The binder covers a patch of helices and loops on the archaeal large ribosomal subunit protein uL23, where leucine, valine and phenylalanine side chains lie among lysines and acidic residues. The binder is a nanobody of 123 residues.

Target sequence: MKRTIILEKVKATEKVVRQIETENVLVFVVDRSISKPEIKKEVENVFDVEVQKVRTHTSKNKKIAYVKLKPEFVAADVATKLGVI

Starting nanobody: EVQLVESGGGVVQPGRSLRLSCAASGFTLSKSIMHWVRQAPGKGLEWIGNIARGDFIVYNPSLKSLVTISRDDSTNTLYLQMNSLRAEDTAIYYCARDQLNFRKDAPPEPPSWGKGTLVTVSS

Structure prediction before any mutation:
């Protein structure tokens, strides 16, 4: 009963870094077919965090996920430790 | 007690491939952030990449085409596959463990490091 969800990092542009720091969000590329609840579950499982909200934007064949963490967690620390920024 | 033991190093000819292992004990490897790092003679540490829970892997962009990180959860072992080795890949290779703790009030914890395994690329 398992669906493979691949989280891909995005290029760490100045805008992305600012969003991570000011909005407490992580930014990933996922397959267009992956739903917001599936993204939330995968992010919580992979990083051992709690997600407050997921927003998505679809571009061509890819979906960009903006994953806001609950206030108890620091998205910037996740991004730094995992080498995504 | 957390222990990390790298192995698989040695002398290898240019152009060849090599797989390094990092045997972990005292913790569950798949519940940590595991890094590979290397240090060439007379140089600083160079981060190779990491693997987190699930299949989330990030590589150093300069090394991305040359390396593959994987793990075997049944043996609690981390792997680094290196291809098309060059003399400049001569280094001591270390695995390191970071804990998954991203709460804002968490105390900082340093990574745990293995002792390293030497890879020498030479004809």
């Amino acid at each position: 009963m398992k669906r493979t969800i691949i989280l891909e990092k995005v290029k760490a542009t100045e805008k992305v870094v600012r969003q991570i720091e000011t909005e407490n969000v992580l930014v990933f590329v996922v397959d267009r077919s992956i739903s917001k609840p599936e993204i939330k579950k995968e992010v919580e499982n992979v990083f051992d965090v709690e997600v407050q909200k997921v927003r998505t934007h679809t571009s061509k064949n890819k979906k960009i996920a903006y994953v806001k963490l609950k206030p108890e967690f620091v998205a910037a620390d996740v991004a730094t430790k995992l080498g995504v920024i | 007690e957390v222990q990390l033991v790298e192995s698989g190093g040695g002398v290898v000819q240019p152009g060849r491939s090599l797989r390094l292992s990092c045997a972990a004990s005292g913790f569950t490897l798949s519940k940590s952030i595991m890094h590979w790092v290397r240090q060439a003679p007379g140089k600083g540490l160079e981060w190779i990449g990491n693997i987190a829970r699930g299949d989330f892997i990030v590589y150093n962009p300069s090394l991305k085409s040359l390396v593959t990180i994987s793990r075997d959860d049944s043996t609690n072992t981390l792997y680094l596959q290196m291809n098309s080795l060059r003399a400049e890949d001569t280094a001591i290779y270390y695995c390191a463990r970071d804990q998954l703790n991203f709460r804002k009030d968490a105390p900082p914890e340093p990574p745990s490091w293995g002792k390293g395994t030497l890879v020498t690329v030479s004809s």

Residues are numbered sequentially along each chain, not by an antibody scheme. All structures and binding outcomes here are computed predictions, not measurements.

At the start, the nanobody's CDR1 loop touches target K81 and L82, its CDR2 reaches target residues including L7, V46, F47 and L82, and its CDR3 lies against target F47 to E50 and parts of the stretch from E72 to K81. Each design makes one substitution in the parent sequence, meaning the best sequence so far, and is compared with it.

## Design 1: F102Y

How does F102Y alter the way the nanobody recognises the target? Recognition is predicted to worsen.

In CDR3, F102 rests against target V49, D77, V78 and K81, and its backbone hydrogen-bonds to that of target V74. Tyrosine adds a hydroxyl that may be awkward to fit beside the valines, but the variant has no reliable modelled pose to confirm this.

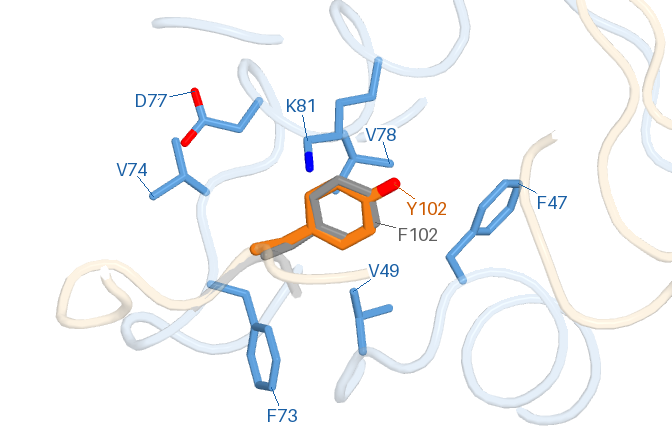
F102Y, with the old side chain in gray, the new one in orange, and target residues including V49, D77, V78 and K81 in blue. Here and below, any dashes link polar atoms that lie close in one sampled model; the text goes by what most predictions agree on, which may be fewer bonds.

## Design 2: L100F

Would the L100F variant bind less well than the parent sequence? Yes, it is expected to bind less well.

CDR3 residue L100 sits against target F47 and D48. Phenylalanine only grazes these and target V46, so the larger, flatter side chain seems a poorer fit. A salt bridge appears between binder D98 and target K81 without making up the difference.

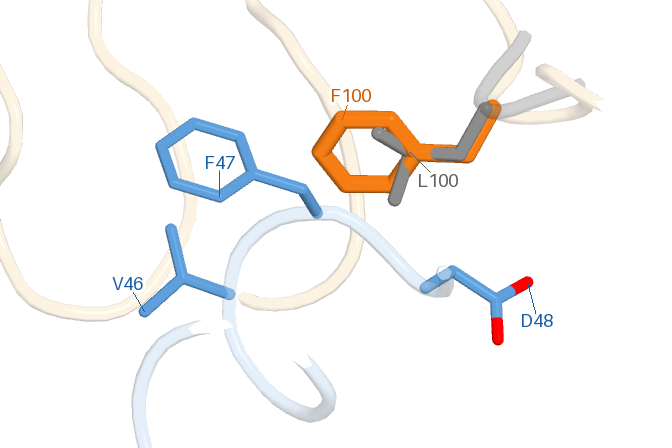
L100F beside target V46, F47 and D48.

## Design 3: F102V

Is F102V bad news for binding? Yes, the prediction is for weaker binding.

Valine keeps the backbone hydrogen bond to target V74 and still meets D77, V78 and K81, but no longer reaches V49. Binder L100 also loses target D48, while binder D98 exchanges packing on target K81 for a salt bridge. The short side chain probably leaves empty some of the space that the ring fills.

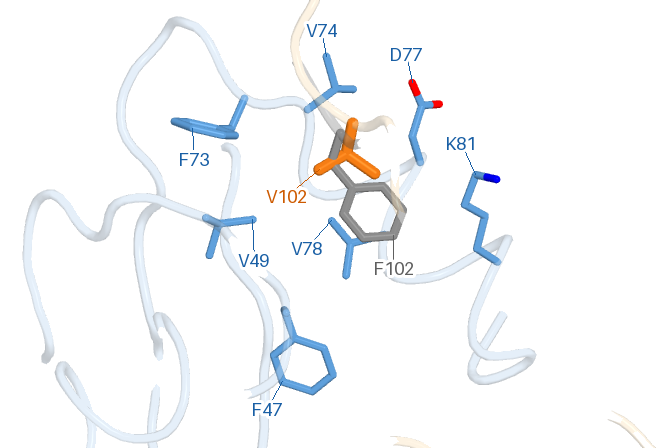
F102V among target V49, V74, D77, V78 and K81.

## Design 4: F102D

Does the F102D variant outperform the parent sequence at binding? No, it is predicted to underperform by a wide margin.

The variant cannot be placed on the target with confidence. Aspartate removes the ring and would bring a negative charge close to target V49, V78 and the acidic D77, so lost packing, the cost of burying a charge and repulsion may all contribute.

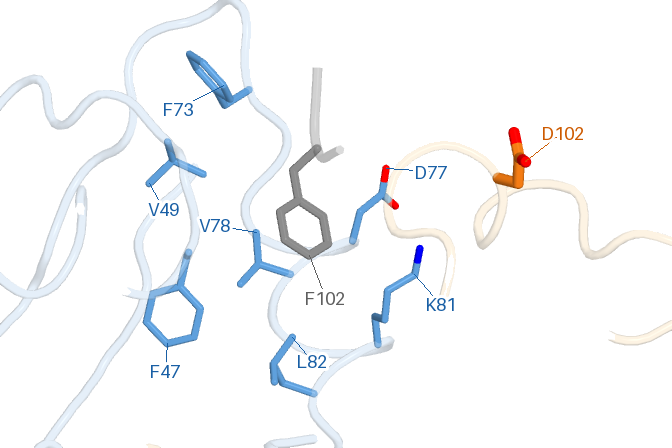
F102D laid onto the parent's pose, with target V49, D77, V78 and K81.

## Design 5: F102L

Does F102L favour binding or disfavour it? It disfavours predicted binding.

Leucine preserves the nonpolar character that suits target V49 and V78, yet no dependable pose emerges. Hydrophobicity alone appears insufficient here, and the size and flatness of phenylalanine may matter too.

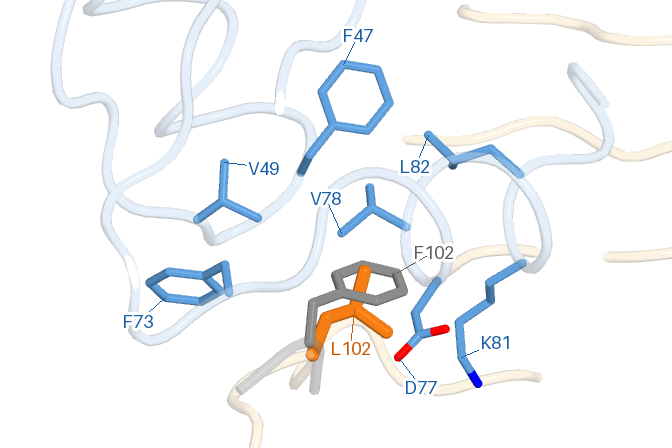
F102L with target F47, V49, D77, V78 and K81.

## Design 6: K104Y

What does K104Y do to recognition of the target? Modelled recognition becomes far worse.

K104, in CDR3, lies against target V74 and makes a backbone-to-backbone hydrogen bond with target E72. Tyrosine could in principle keep that bond, but the variant's placement is uncertain. A flexible, positive side chain may suit this acidic loop better than a bulky ring.

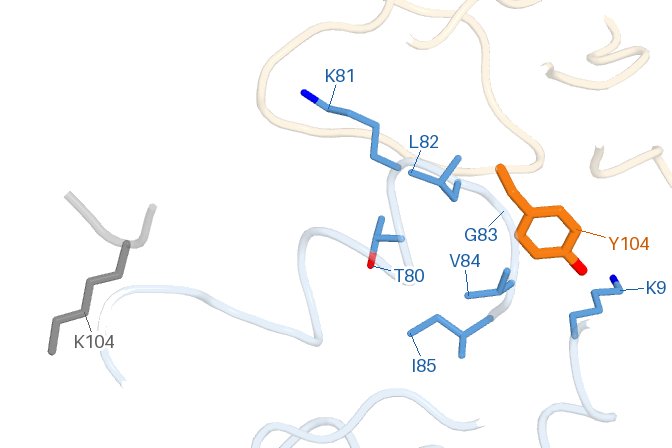
K104Y laid onto the parent's pose, with target K9 and T80 to I85 drawn.

## Design 7: K104F

Would K104F leave the nanobody binding less well than the parent sequence? Yes, far less well, according to the prediction.

Again there is no trustworthy pose to compare with the lysine's contacts at target E72 and V74. Since phenylalanine also fares badly, the tyrosine hydroxyl is unlikely to be the main problem. Both substitutions add a ring and remove a charge.

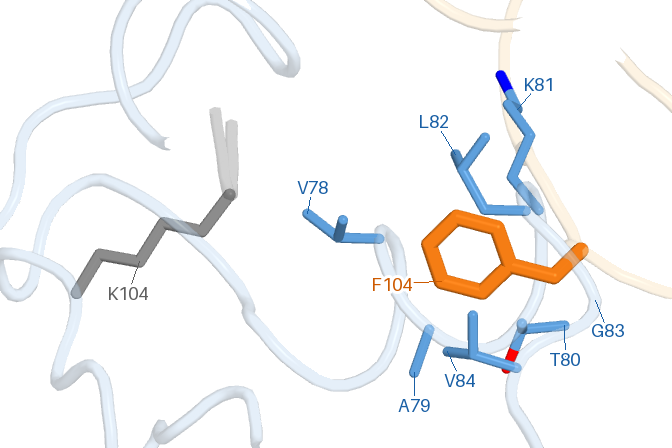
K104F superimposed on the parent's pose, with target V78 to V84 drawn.

## Design 8: A52R

Does A52R spell bad news for binding? Yes, predicted binding falls sharply.

A52, in CDR2, only brushes target L82. Arginine would bring a long, charged side chain into the nonpolar neighbourhood of target L82 and F47, where shedding its water could be costly. This remains an inference, as the variant has no convincing pose.

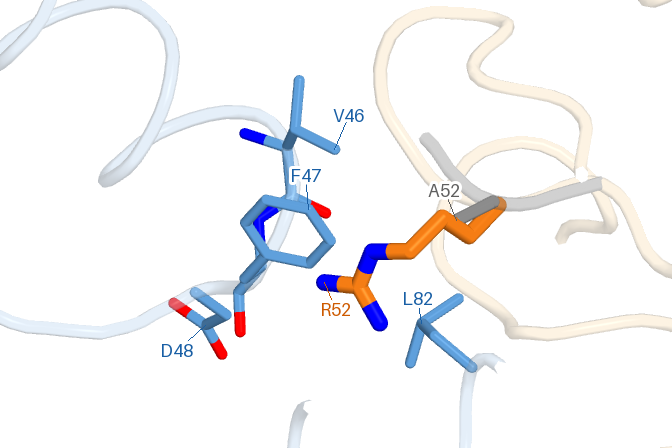
A52R laid onto the parent's pose, with target V46, F47, D48 and L82.

## Design 9: R53L

Does the R53L variant outperform the parent sequence? No, it underperforms in predicted binding.

R53, in CDR2, leans on target N45 and V46 and hydrogen-bonds to the N45 backbone. Leucine retains the packing, but its side chain cannot donate a hydrogen bond. That loss plausibly explains the decline, although binder I33 also loses contact with target K81.

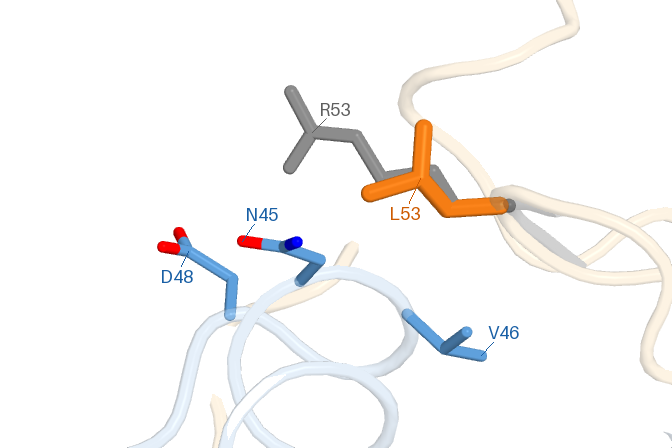
R53L next to target N45, V46 and D48.

## Design 10: K104D

Is binding favoured or disfavoured by K104D? It is computed to be disfavoured.

Aspartate keeps the backbone bond with target E72 but packs against that acidic residue instead of V74. Binder D98 gains a salt bridge to target K81, and binder F102 gains contact with target F47, without rescuing the design. All three replacements for K104 remove its positive charge, which may be a shared cost, and the rings seem to carry a further penalty.

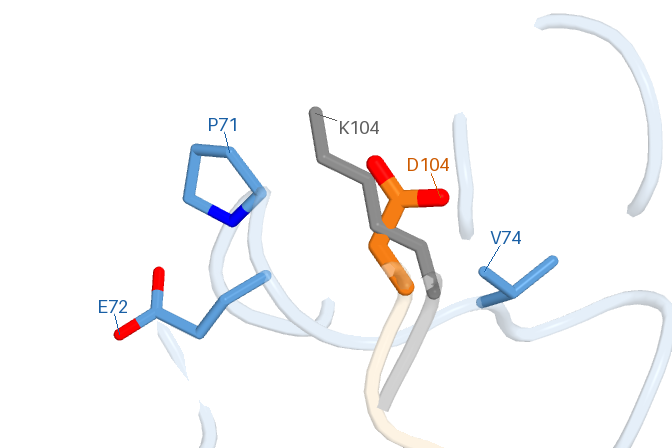
K104D alongside target P71, E72 and V74.

## Design 11: F56S

How does F56S change recognition of the target? Predicted recognition worsens greatly.

From CDR2, F56 contacts a hydrophobic cluster made of target L7, F28, F47, L82 and V84. Small, polar serine could hardly cover that surface, and the variant finds no reliable pose. The ring probably serves as an anchor. The starting nanobody remains the parent sequence.

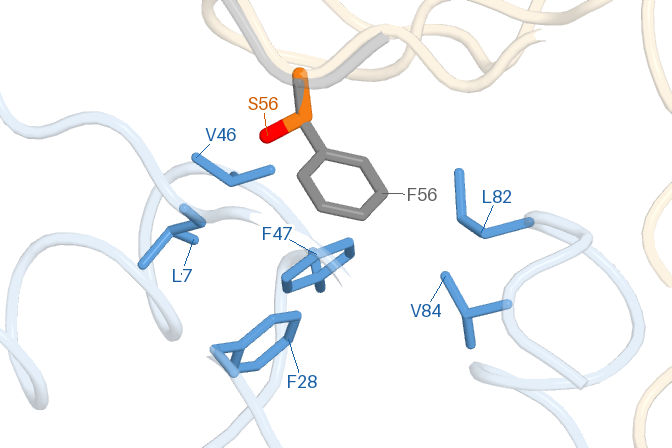
F56S laid onto the parent's pose, with target L7, F28, F47, L82 and V84.

## Design 12: G54R

Would the G54R variant bind less well than the parent sequence? No, it is predicted to bind better.

With no side chain, G54 in CDR2 scarcely meets target V46. Arginine extends along target E42, N45 and V46 and forms a salt bridge with E42, while binder R53 gains one with target D48. These additions appear to outweigh the nearby positive charge of target K2 and the loss of contact between binder F56 and target L82. G54R joins the parent sequence.

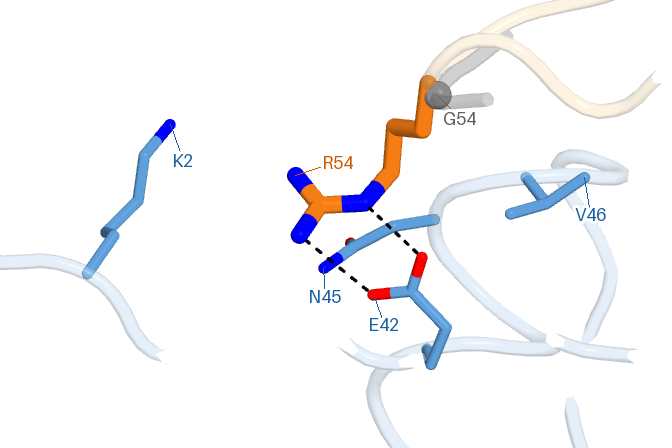
G54R with target K2, E42, N45 and V46.

## Design 13: D98W

Is D98W bad news for the nanobody's binding? Yes, the prediction makes it very bad news.

D98, in CDR3, lies against target K81, whose charge complements its own. Tryptophan makes no lasting target contact. Binder I33 loses target K81, binder L100 loses target F47, and binder F102 loses its backbone bond to target V74, although binder R103 regains a salt bridge with target E50. Such scattered losses suggest that the bulky ring disturbs how CDR3 sits.

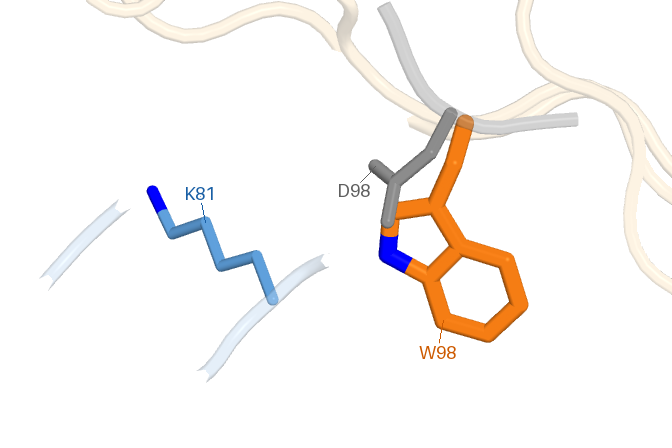
D98W and target K81.

## Design 14: V58Y

Does the V58Y variant outdo the parent sequence at binding? No, it is expected to fall short.

V58, in CDR2, touches target K9 and G83. Tyrosine hydrogen-bonds to the K9 backbone and packs against K9, L82 and V84. Meanwhile binder F56 trades target V84 for L82, and binder R53 loses its salt bridge to target D48. The local gains may come at the expense of the rest of the loop.

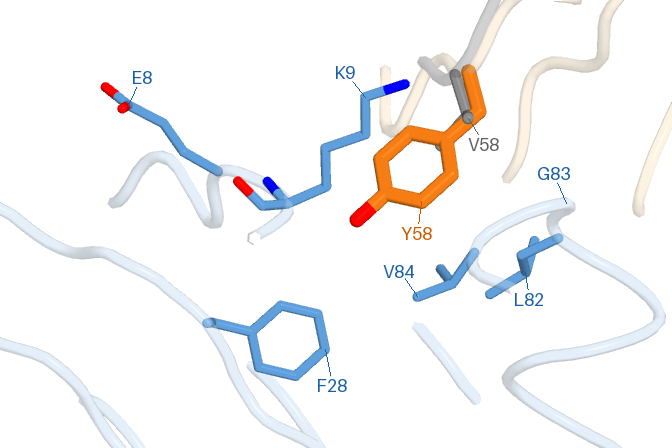
V58Y near target K9, L82, G83 and V84.

## Design 15: R54L

Does R54L favour binding or disfavour it? Neither, it seems, as predicted binding is about the same.

Leucine keeps the packing against target N45 and V46. The salt bridge to target E42 disappears, as does that between binder R53 and target D48, but so does the like charge near target K2. Either packing supplies much of the benefit over glycine, or the electrostatic changes roughly cancel. The parent sequence keeps R54.

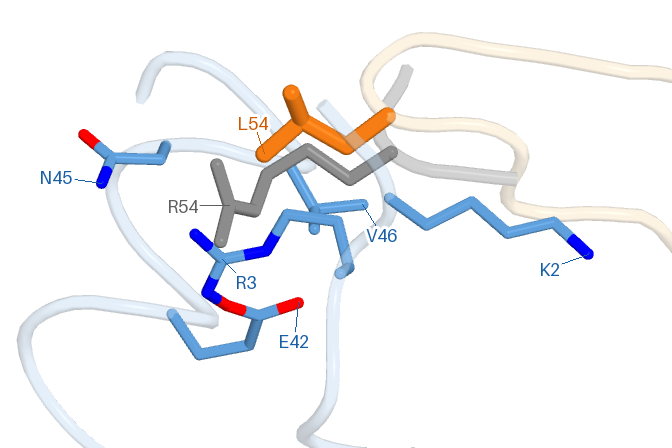
R54L with target K2, E42, N45 and V46.

## Design 16: F56L

How is recognition of the target altered by F56L? It worsens in the model.

In the present parent sequence, F56 contacts target L7, F28, V46, F47 and V84. Leucine holds on to L7, V46 and F47 and picks up L82, but loses F28 and V84. Together with the larger setback for serine, this suggests that the cluster rewards both nonpolar character and the reach of a ring.

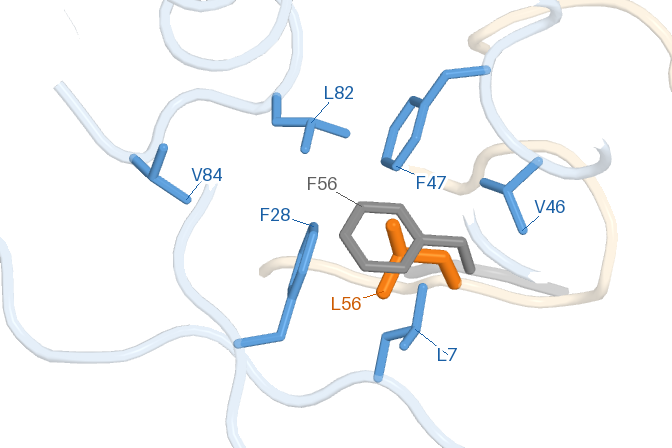
F56L among target L7, F28, V46, F47, L82 and V84.

## Design 17: A52W

Would the A52W variant bind less well than the parent sequence? No, its computed binding is better.

Where alanine just skims target L82, tryptophan packs against F47, K81 and L82. Its neighbours adjust: binder F56 and V58 gain contact with target L82, binder I33 loses it, binder N50 loses its hydrogen bond to the L82 backbone, and F56 leaves target V84. Given the earlier result with arginine, the gain probably comes from a broad, largely nonpolar ring rather than from size alone. A52W is carried forward.

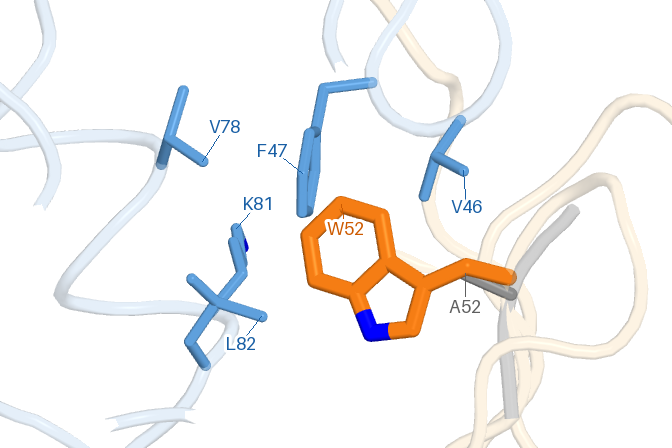
A52W against target F47, K81 and L82.

## Design 18: F102M

Is F102M bad news for binding? Yes, binding is predicted to weaken.

Methionine still reaches target V49, V78 and K81, but lacks the contact with D77 and the backbone hydrogen bond to V74. A flexible chain may hold this part of CDR3 in place less well than the rigid ring, and F102 stays.

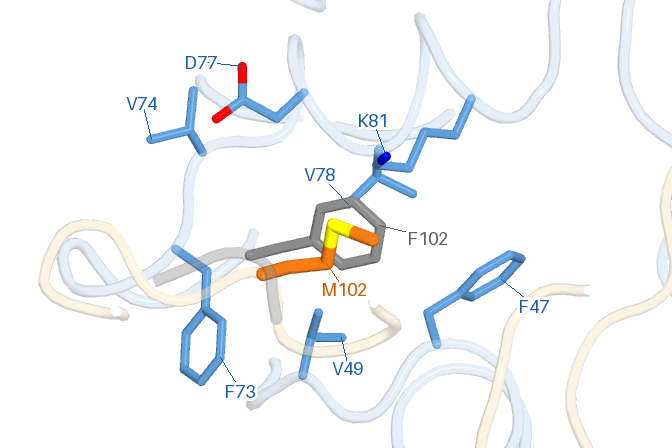
F102M with target V49, V74, D77, V78 and K81.

## The resulting nanobody

The best design overall is G54R+A52W, which is predicted to bind far better than the starting nanobody and has a confidently modelled interface.

Final sequence: EVQLVESGGGVVQPGRSLRLSCAASGFTLSKSIMHWVRQAPGKGLEWIGNIWRRDFIVYNPSLKSLVTISRDDSTNTLYLQMNSLRAEDTAIYYCARDQLNFRKDAPPEPPSWGKGTLVTVSS

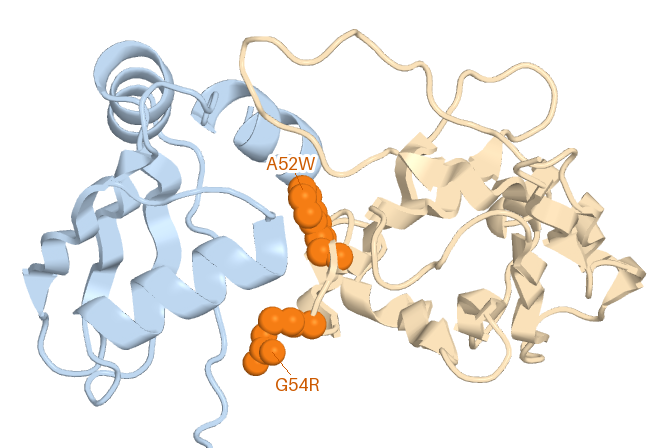
The whole final complex, with the target in pale blue, the nanobody in pale orange and the substituted side chains W52 and R54 as orange spheres.

## What this target wants from a binder

The predictions favour aromatic side chains on the target's nonpolar surface: binder W52 against target F47, K81 and L82, binder F56 against target L7, V46, F47 and L82, and binder F102 against target V49, D77, V78 and K81. At binder position 54, they favour a side chain that reaches target N45 and V46, with arginine and leucine doing about equally well.

Around this core, they favour keeping the polar contacts. Binder R53 bonds to the target N45 backbone and pairs with D48, binder D98 pairs with target K81, and the backbones of binder F102 and K104 bond to target V74 and E72. Binder R103 also pairs with target E50, though no design tests its importance.

The predictions argue against replacing F102, even with tyrosine or another hydrophobic residue, and against shrinking F56, putting arginine at 52, or giving up R53 or K104. Rings help only where they fit: those tried at binder positions 58, 98, 100 and 104 all weaken predicted binding, most severely at 98 and 104.